Antibody swaps against a bacterial DUF192 protein

The antibody covered a surface of strands and loops drawn largely from the two ends of its target, a bacterial DUF192 domain-containing protein. Nonpolar patches lay there among charged side chains, next to an acidic C-terminal tail. All structures and outcomes here were computed, and none was measured.

Target sequence: MPVIVCATNESKGQVLAPRVRVASSLWARSKGLLGTASLPPEEGLWLKPCRSIHTFFMRFPIDVLFLDGQGRVLSKATVAPWKMSGWKRQAAGALELTAGTLERTHTEIGDRITFSRMED

Starting antibody Fv: VH: EVQLVESGGGVVQPGGSLRLSCAASGFTFSKHRMHWVRQAPGKGLEWVSVIFPDGAYKYYADSVKGRFSISRDDSKNSLYLQMNSLRTEDTALYYCAKFLIIIIDMDGKEKVQSSVWGQGTTVTVSS VL: QSVLTQPPSASGTPGQRVTISCSGSSSNILRNSVNWYQQLPGTAPKLLIYSNNNRPSGVPDRFSGSKSGTSASLAISGLQSEDEADYYCAARDNYFQRVFGGGTKLTVL

In silico complex, binder last:
């Protein structure tokens, strides 16, 4: 099983997704969400390192955060299929979430995102 | 000092209801997942429920699903468990707990935050 | 809800090494971390081991944990009389539920 974490917007006290897969290998980052029919609200994908994403061949839109080395939101967007982000020079990673998550959680640029393992 | 104090236990008949409370202090309650765990007399530990920060996600053991409801009031640093349709099998000492959590930074480095359990509150369901 | 399998009891003499087994399945231990709890009589459980083999601050290094496949083990070396307690393994399932073992009563002879 891949590493699973909970992503939280610490600045807003809101859970972004409680079941986020971590993609850190070259293959995992390249695959991303390809082949996935949908992304449930409880799930997400954290790509690290990552400075750019695309949605070519995807079937659904996603919410995307680019995060700096301290987990601060550098940019946010809802990205339709068949799009490409720009190069985010300062990004340390990207967090892909169900579309609508950023609106529901009131996530803004500058907010701090934290990740935690599911503890026992 | 981190502390969890449960209350609201008592004796009820089958089919009755109780509401348990857990008062938290010594940590930022609103940022933490909170759990209920129970222990029937002379028996082992059984996990009951978890609630995530902001109450966004709640999960229950199959044995209590549909009968128990977990909630939190972050302004009062309090955790609750509403127990309905109680059965004799629900007789137990109920613990409020903050489990250990591992924070992972963007470099993959880990920080550990400690676990804390309360002393428990006793629920007896008998006819 | 599944239960992790532990022996109901274990015993040893002071100074010995004792192990307590915990058997689970592909729905819990195989893919998820194992914790161990110590429960002294009349007290709340105390976390003894987390993430299979890590000790929280304040837990002596004579307590160690391991995991292989669907099984986990707690080892106590240099057994002491104060180690007499109930011991529980615990794991998350592949979703959000938690599962405990049935507990092992350790007697120090």
């Amino acid at each position: 099983m891949p590493v699973i974490v909970c992503a939280t917007n610490e600045s807003k006290g809101q859970v972004l997704a409680p079941r986020v897969r971590v993609a850190s290998s070259l293959w995992a980052r390249s695959k991303g969400l390809l082949g996935t029919a949908s992304l449930p609200p409880e799930e997400g994908l954290w790509l690290k390192p990552c400075r750019s994403i695309h949605t070519f061949f995807m079937r659904f839109p996603i919410d995307v955060l680019f995060l700096d080395g301290q987990g601060r939101v550098l940019s946010k967007a809802t990205v339709a299929p068949w799009k490409m982000s720009g190069w985010k020079r300062q990004a340390a990673g990207a967090l892909e979430l169900t579309a609508g998550t950023l609106e529901r959680t009131h996530t803004e640029i500058g907010d701090r995102i934290t990740f935690s393992r599911m503890e026992d | 000092e981190v502390q969890l104090v449960e209350s609201g236990g008592g004796v009820v008949q089958p089919g009755g209801s109780l509401r348990l409370s857990c008062a938290a202090s010594g940590f930022t309650f609103s940022k933490h997942r909170m759990h209920w765990v129970r222990q029937a007399p002379g028996k082992g530990l059984e996990w009951v429920s978890v609630i995530f920060p902001d109450g966004a996600y709640k999960y229950y053991a199959d044995s209590v699903k549909g009968r128990f409801s977990i909630s939190r009031d972050d302004s009062k640093n309090s955790l609750y468990l509403q127990m309905n349709s109680l059965r004799t099998e629900d007789t137990a000492l109920y613990y409020c707990a903050k489990f250990l959590i591992i924070i992972i930074d963007m470099d993959g480095k880990e920080k550990v935050q400690s676990s804390v359990w309360g002393q428990g509150t006793t629920v007896t369901v008998s006819s | 809800q599944s239960v992790l399998t532990q022996p109901p009891s274990a015993s040893g003499t002071p100074g010995q090494r004792v192990t307590i087994s915990c058997s689970g399945s592909s729905s819990n231990i195989l893919r998820n971390s194992v914790n161990w709890y110590q429960q002294l009589p009349g007290t709340a459980p105390k976390l003894l081991i987390y993430s299979n083999n890590n000790r929280p601050s304040g837990v002596p290094d004579r307590f160690s944990g391991s995991k292989s496949g669907t099984s986990a083990s707690l080892a106590i070396s240099g057994l002491q009389s104060e180690d007499e307690a109930d011991y529980y393994c615990a794991a998350r399932d592949n979703y959000f539920q938690r599962v405990f073992g049935g507990g092992t009563k350790l007697t120090v002879l």

Antibody residues are marked HC (heavy chain) or LC (light chain), and unmarked residues are the target's. Numbering is sequential along each chain and follows no antibody scheme.

At the start, the second HC loop lay over V15 and P18, and the third made backbone hydrogen bonds with F115 and R117. The third LC loop reached R19, E42 and the tail. A script chose the swaps, applying each pair to the running best.

Round 1 swapped D to G at HC position 54 and S to G at HC position 115, and predicted affinity was higher. HC D54 had rested against Q14 and hydrogen-bonded to the V15 backbone, whereas HC G54 made a backbone hydrogen bond with G13. Glycine's flexibility may have helped the loop meet this strand. HC position 115 had no steady contact in either form, though an indirect contribution remained possible. Both swaps were kept.

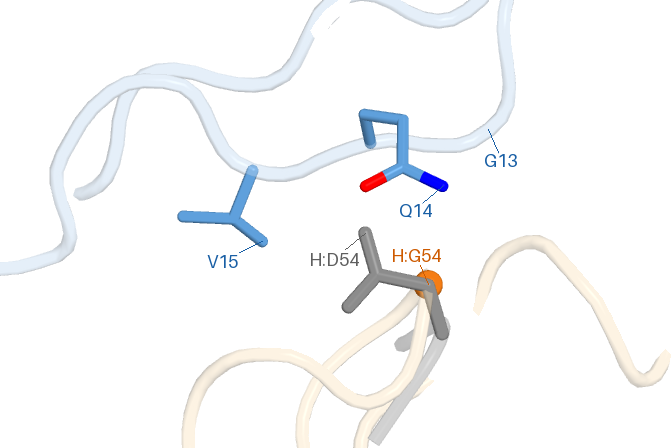
D to G at HC position 54, with the old residue gray, the new one orange, and target G13, Q14 and V15 blue. Here and below, any dashes link polar atoms that lie close in one sampled model; the text counts only contacts that most of the models share.

In round 2, I to P at HC position 103 and E to R at HC position 110 were predicted to weaken binding. Proline only grazed S116, where isoleucine had nestled. HC R110 reached T114 and the F115 backbone, but gave up the salt bridge to R117 and sat near the positive R112. Charge repulsion plausibly contributed, and the pair was dropped.

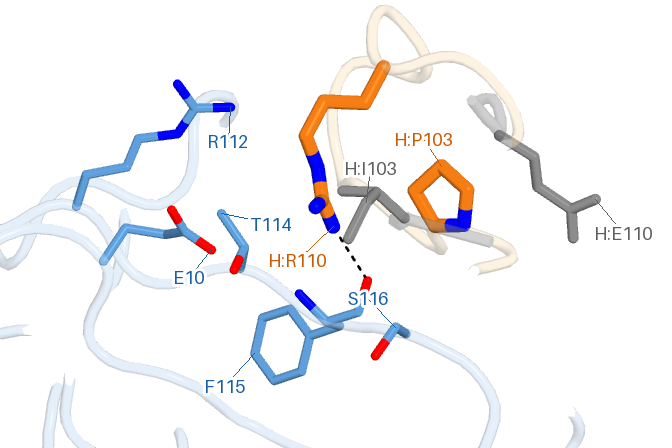
I to P at HC position 103 and E to R at HC position 110 near R112, T114, F115 and S116, with the old binder overlaid on the new pose.

Round 3 tried A to Y at HC position 56 and Y to F at HC position 57, and outperformed the running best in silico. HC Y56 leaned on R104, which alanine had hardly reached. HC F57 lost the tyrosine's hydrogen bonds to P41 and R104 but lay against both, along with V15, P18 and E42. Neighboring rings seemed to suit this partly nonpolar patch, and both were carried forward.

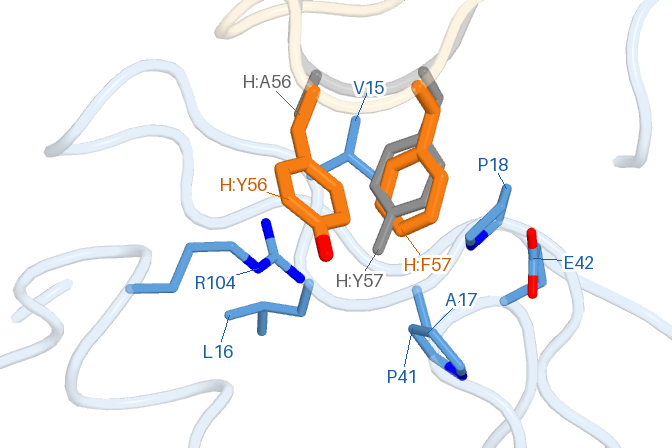
A to Y at HC position 56 and Y to F at HC position 57, with V15, P18, P41, E42 and R104.

Round 4 paired K to D at HC position 31 with F to L at LC position 96, leaving predicted affinity about the same. HC D31 put a like charge beside E10 in place of a salt bridge, and LC L96 held P18 and R19 but lost E42. New contacts from other residues to M118 and E42 may have compensated. Neither swap was kept.

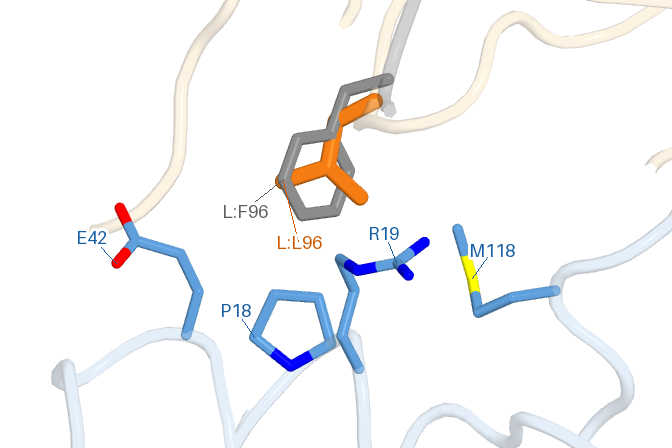
F to L at LC position 96, with P18, R19, E42 and M118.

For round 5, I to V at HC position 104 and Q to R at HC position 113, the predicted effect was roughly neutral. The shorter valine retained the backbone bond to F115 but no longer fitted against F115 and R117. HC R113 gained a salt bridge to E10, perhaps offsetting that loss. The running best stood.

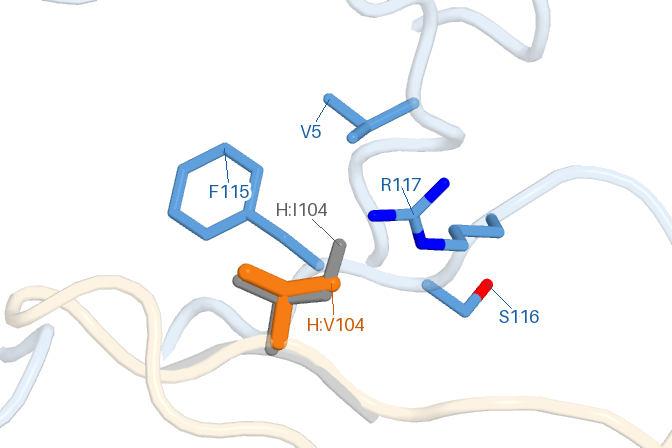
I to V at HC position 104, with F115, S116 and R117.

Round 6 swapped Y to R at HC position 59 and I to D at HC position 104, and predicted affinity was far lower. HC R59 formed a salt bridge with E42, which tyrosine had only brushed. HC D104 kept the backbone bond and lost the same contacts as valine had. Placing a charge beside the nonpolar F115 may have been the extra cost, although the arginine could have shared the blame. Both were discarded.

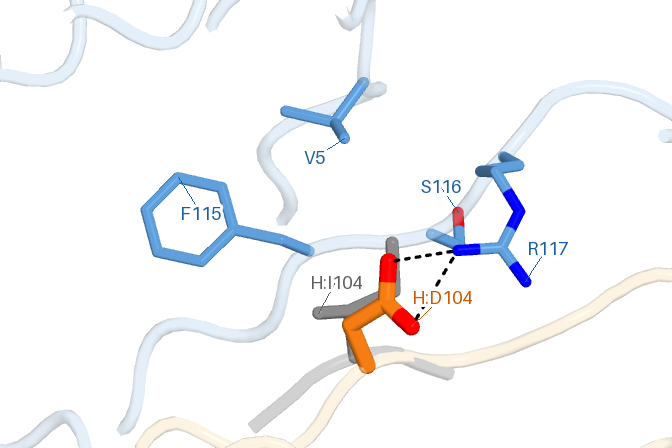
I to D at HC position 104, with V5, F115 and R117.

In round 7, R to K at HC position 33 and I to T at HC position 102 roughly matched the running best in silico. HC K33 exchanged arginine's hydrogen bonds to S116 and R117 for a salt bridge with D120. HC T102, branched like isoleucine, preserved both the backbone bond and the close fit with R117. Neither was adopted.

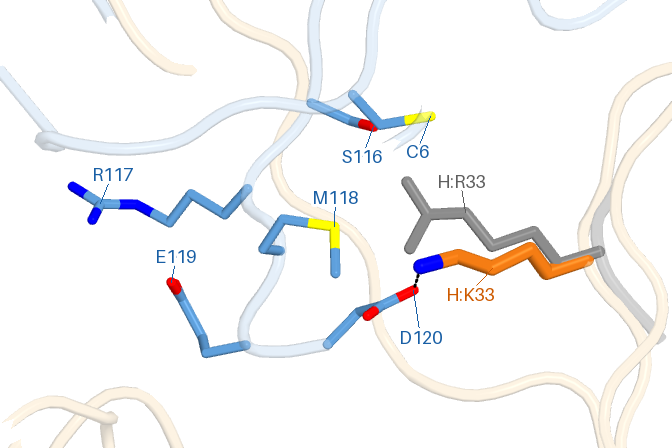
R to K at HC position 33, with S116, R117, E119 and D120.

Round 8 brought S to T at LC position 33 and R to K at LC position 98, with little change in predicted binding. LC position 33 stayed at the fringe of the tail. LC K98 lost arginine's salt bridge and hydrogen bond to E119, and the contacts did not explain why that cost so little. The running best was unchanged.

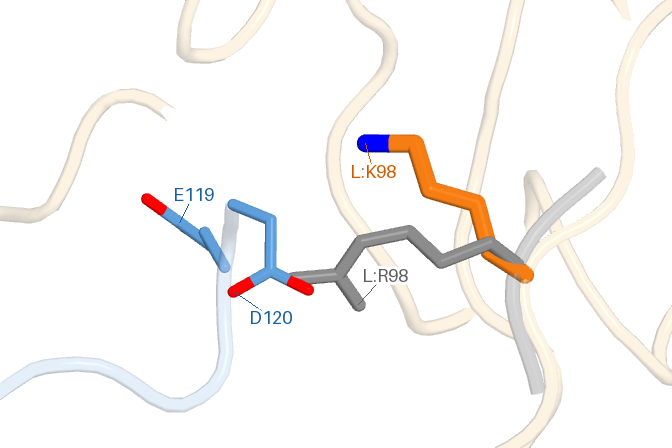
R to K at LC position 98, with E119 and D120.

Round 9, R to Y at HC position 33 with F to I at HC position 57, underperformed in silico. HC Y33 still bonded to S116 and met C6 and M118, but let go of R117 and E119. HC I57 covered only V15 and P18, while nearby loop residues lost their hold on G13, V15 and R104. Removing the ring may have loosened the whole loop. The pair was set aside.

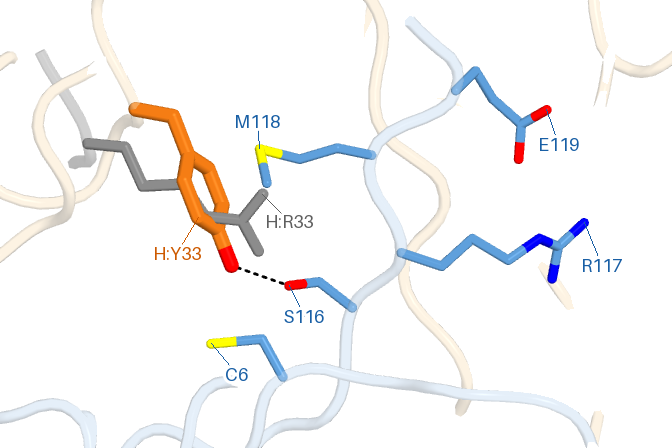
R to Y at HC position 33, with C6, S116, R117 and M118.

Round 10 combined Y to S at HC position 56 with I to W at HC position 102, and the predicted effect was negative. HC S56 offered R104 a hydrogen bond in place of a broad ring face, while HC W102 kept the existing contacts with R117. Either the lost ring or tryptophan's bulk could have been responsible, and neither swap was retained.

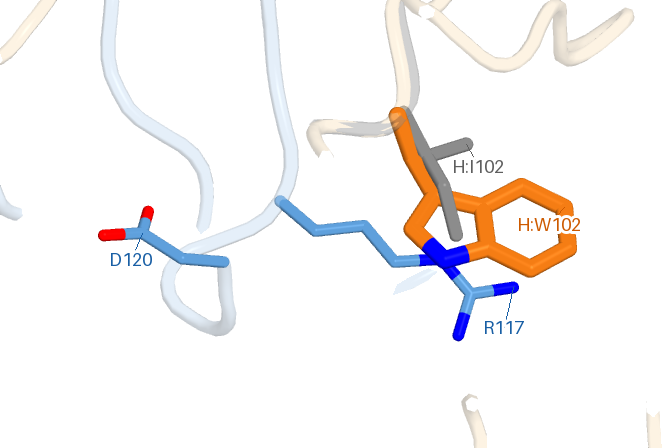
I to W at HC position 102, with R117 and D120.

In round 11, F to Y at HC position 52 and L to F at HC position 100 were predicted to strengthen binding. HC Y52 covered C6, V15 and P18 as before. HC F100 lay against E119 and D120, where leucine had scarcely met the tail. D120 also gained a salt bridge from HC R33 and a hydrogen bond from HC H35. The larger side chain may have helped seat the tail, though neither swap was tested alone. Both entered the running best.

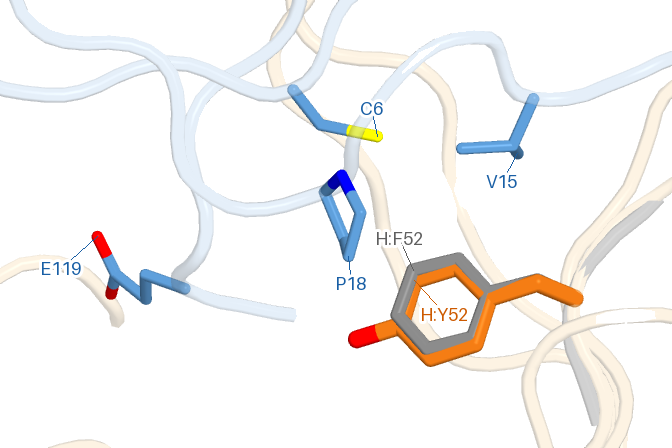
F to Y at HC position 52, with C6, V15 and P18.

With D to I at HC position 107 and R to Y at LC position 92, round 12 gave lower predicted affinity. HC position 107 remained peripheral. LC Y92 removed a like charge near R19 and added contact with E119, but D120 lost its bonds to HC R33 and HC H35. That loss may have outweighed the relief, and the swaps were dropped.

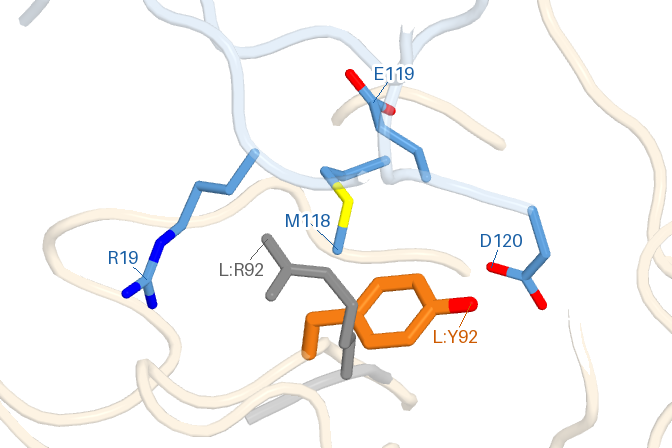
R to Y at LC position 92, with R19, M118, E119 and D120.

Round 13 repeated R to Y at LC position 92, now with G to L at HC position 108, and also underperformed in silico. HC L108 gained contact with W46 and K48, while LC Y92 lay against E119 instead of M118. The bond from HC H35 to D120 vanished again, suggesting that the shared tyrosine disturbed the tail. Neither swap was kept.

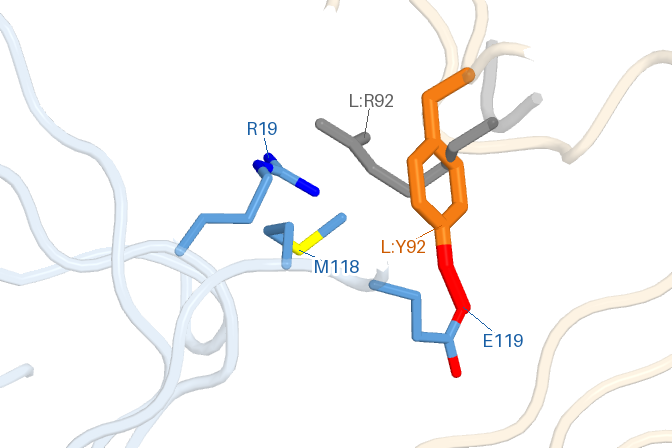
R to Y at LC position 92, with R19, M118 and E119.

Round 14 swapped F to L at HC position 57 and S to D at LC position 33, and the predicted effect was strongly negative. Like isoleucine earlier, HC L57 held V15 and P18 but missed P41 and E42. LC D33 lost serine's contact with E119, possibly through repulsion between the acids, and the hydrogen bonds from LC S51 to E119 disappeared too. The running best stayed.

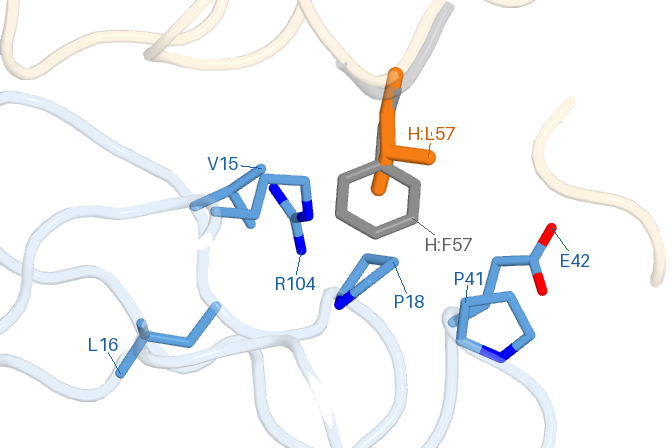
F to L at HC position 57, with V15, P18, P41 and E42.

In round 15, Y to N at HC position 59 and D to M at HC position 107 were predicted to weaken binding. Neither position had much contact before or after, yet the pose shifted. HC T28 reached T8, E10 and G13, while HC R33 lost its bonds to S116 and R117. The local contacts did not account for the shift, and the pair was discarded.

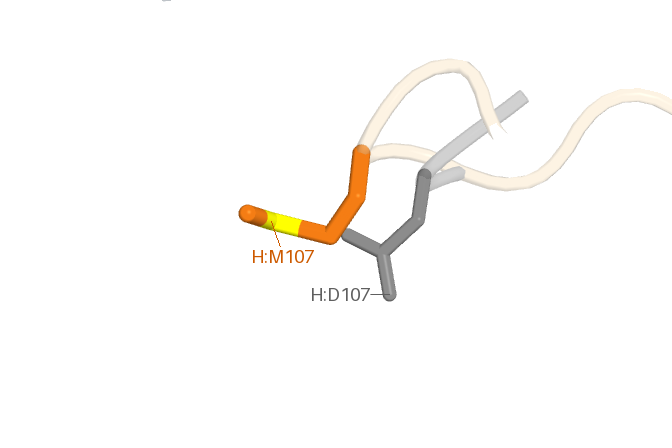
D to M at HC position 107, with no target residue close enough to draw.

Round 16 tried F to W at HC position 99 and F to P at HC position 100, and predicted affinity was lower. HC W99 still met D120, but HC P100 largely withdrew from the tail, and HC H35 lost its bond to D120. Proline's small size and constrained backbone probably supported the tail less well. These swaps were not carried forward.

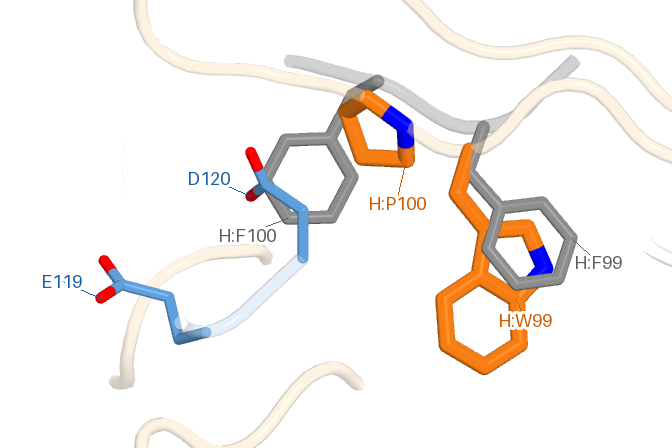
F to W at HC position 99 and F to P at HC position 100, with E119 and D120.

The best design overall came from round 11 and carried HC Y52, HC G54, HC Y56, HC F57, HC F100 and HC G115, with the LC unchanged. It far outperformed the start in silico, and its interface was modelled with confidence.

Final sequence: VH: EVQLVESGGGVVQPGGSLRLSCAASGFTFSKHRMHWVRQAPGKGLEWVSVIYPGGYFKYYADSVKGRFSISRDDSKNSLYLQMNSLRTEDTALYYCAKFFIIIIDMDGKEKVQSGVWGQGTTVTVSS VL: QSVLTQPPSASGTPGQRVTISCSGSSSNILRNSVNWYQQLPGTAPKLLIYSNNNRPSGVPDRFSGSKSGTSASLAISGLQSEDEADYYCAARDNYFQRVFGGGTKLTVL

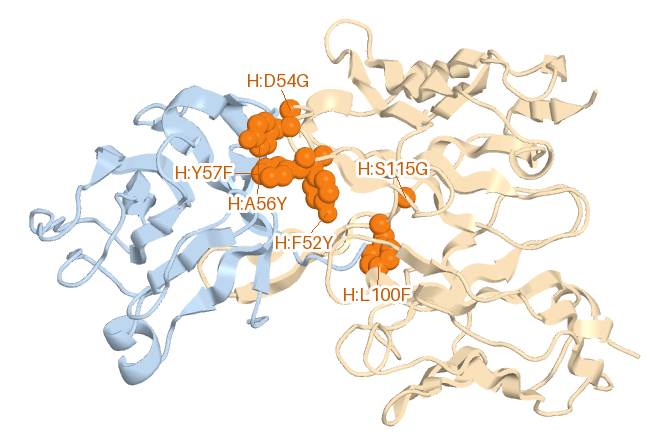
The whole final complex, with the target pale blue, the binder pale orange and side chains that differ from the start as orange spheres.

The predictions favored aromatic side chains at HC positions 52, 56 and 57 over the patch around V15, P18 and R104, with glycine at HC position 54. Along F115 and R117, they favored backbone pairing from HC positions 102 and 104 with uncharged, branched side chains, flanked by nonpolar HC M106 and acidic HC E110. The acidic tail was best served by a ring at HC position 100 and polar partners at HC R33 and HC H35.

Since swaps came in pairs, the features to avoid were inferred. The recurring ones were an aliphatic residue at HC position 57, tyrosine at LC position 92, and replacement of HC Y59 or HC D107. Single rounds also argued against acids at HC position 104 or LC position 33, arginine at HC position 110, and proline at HC position 100 or 103.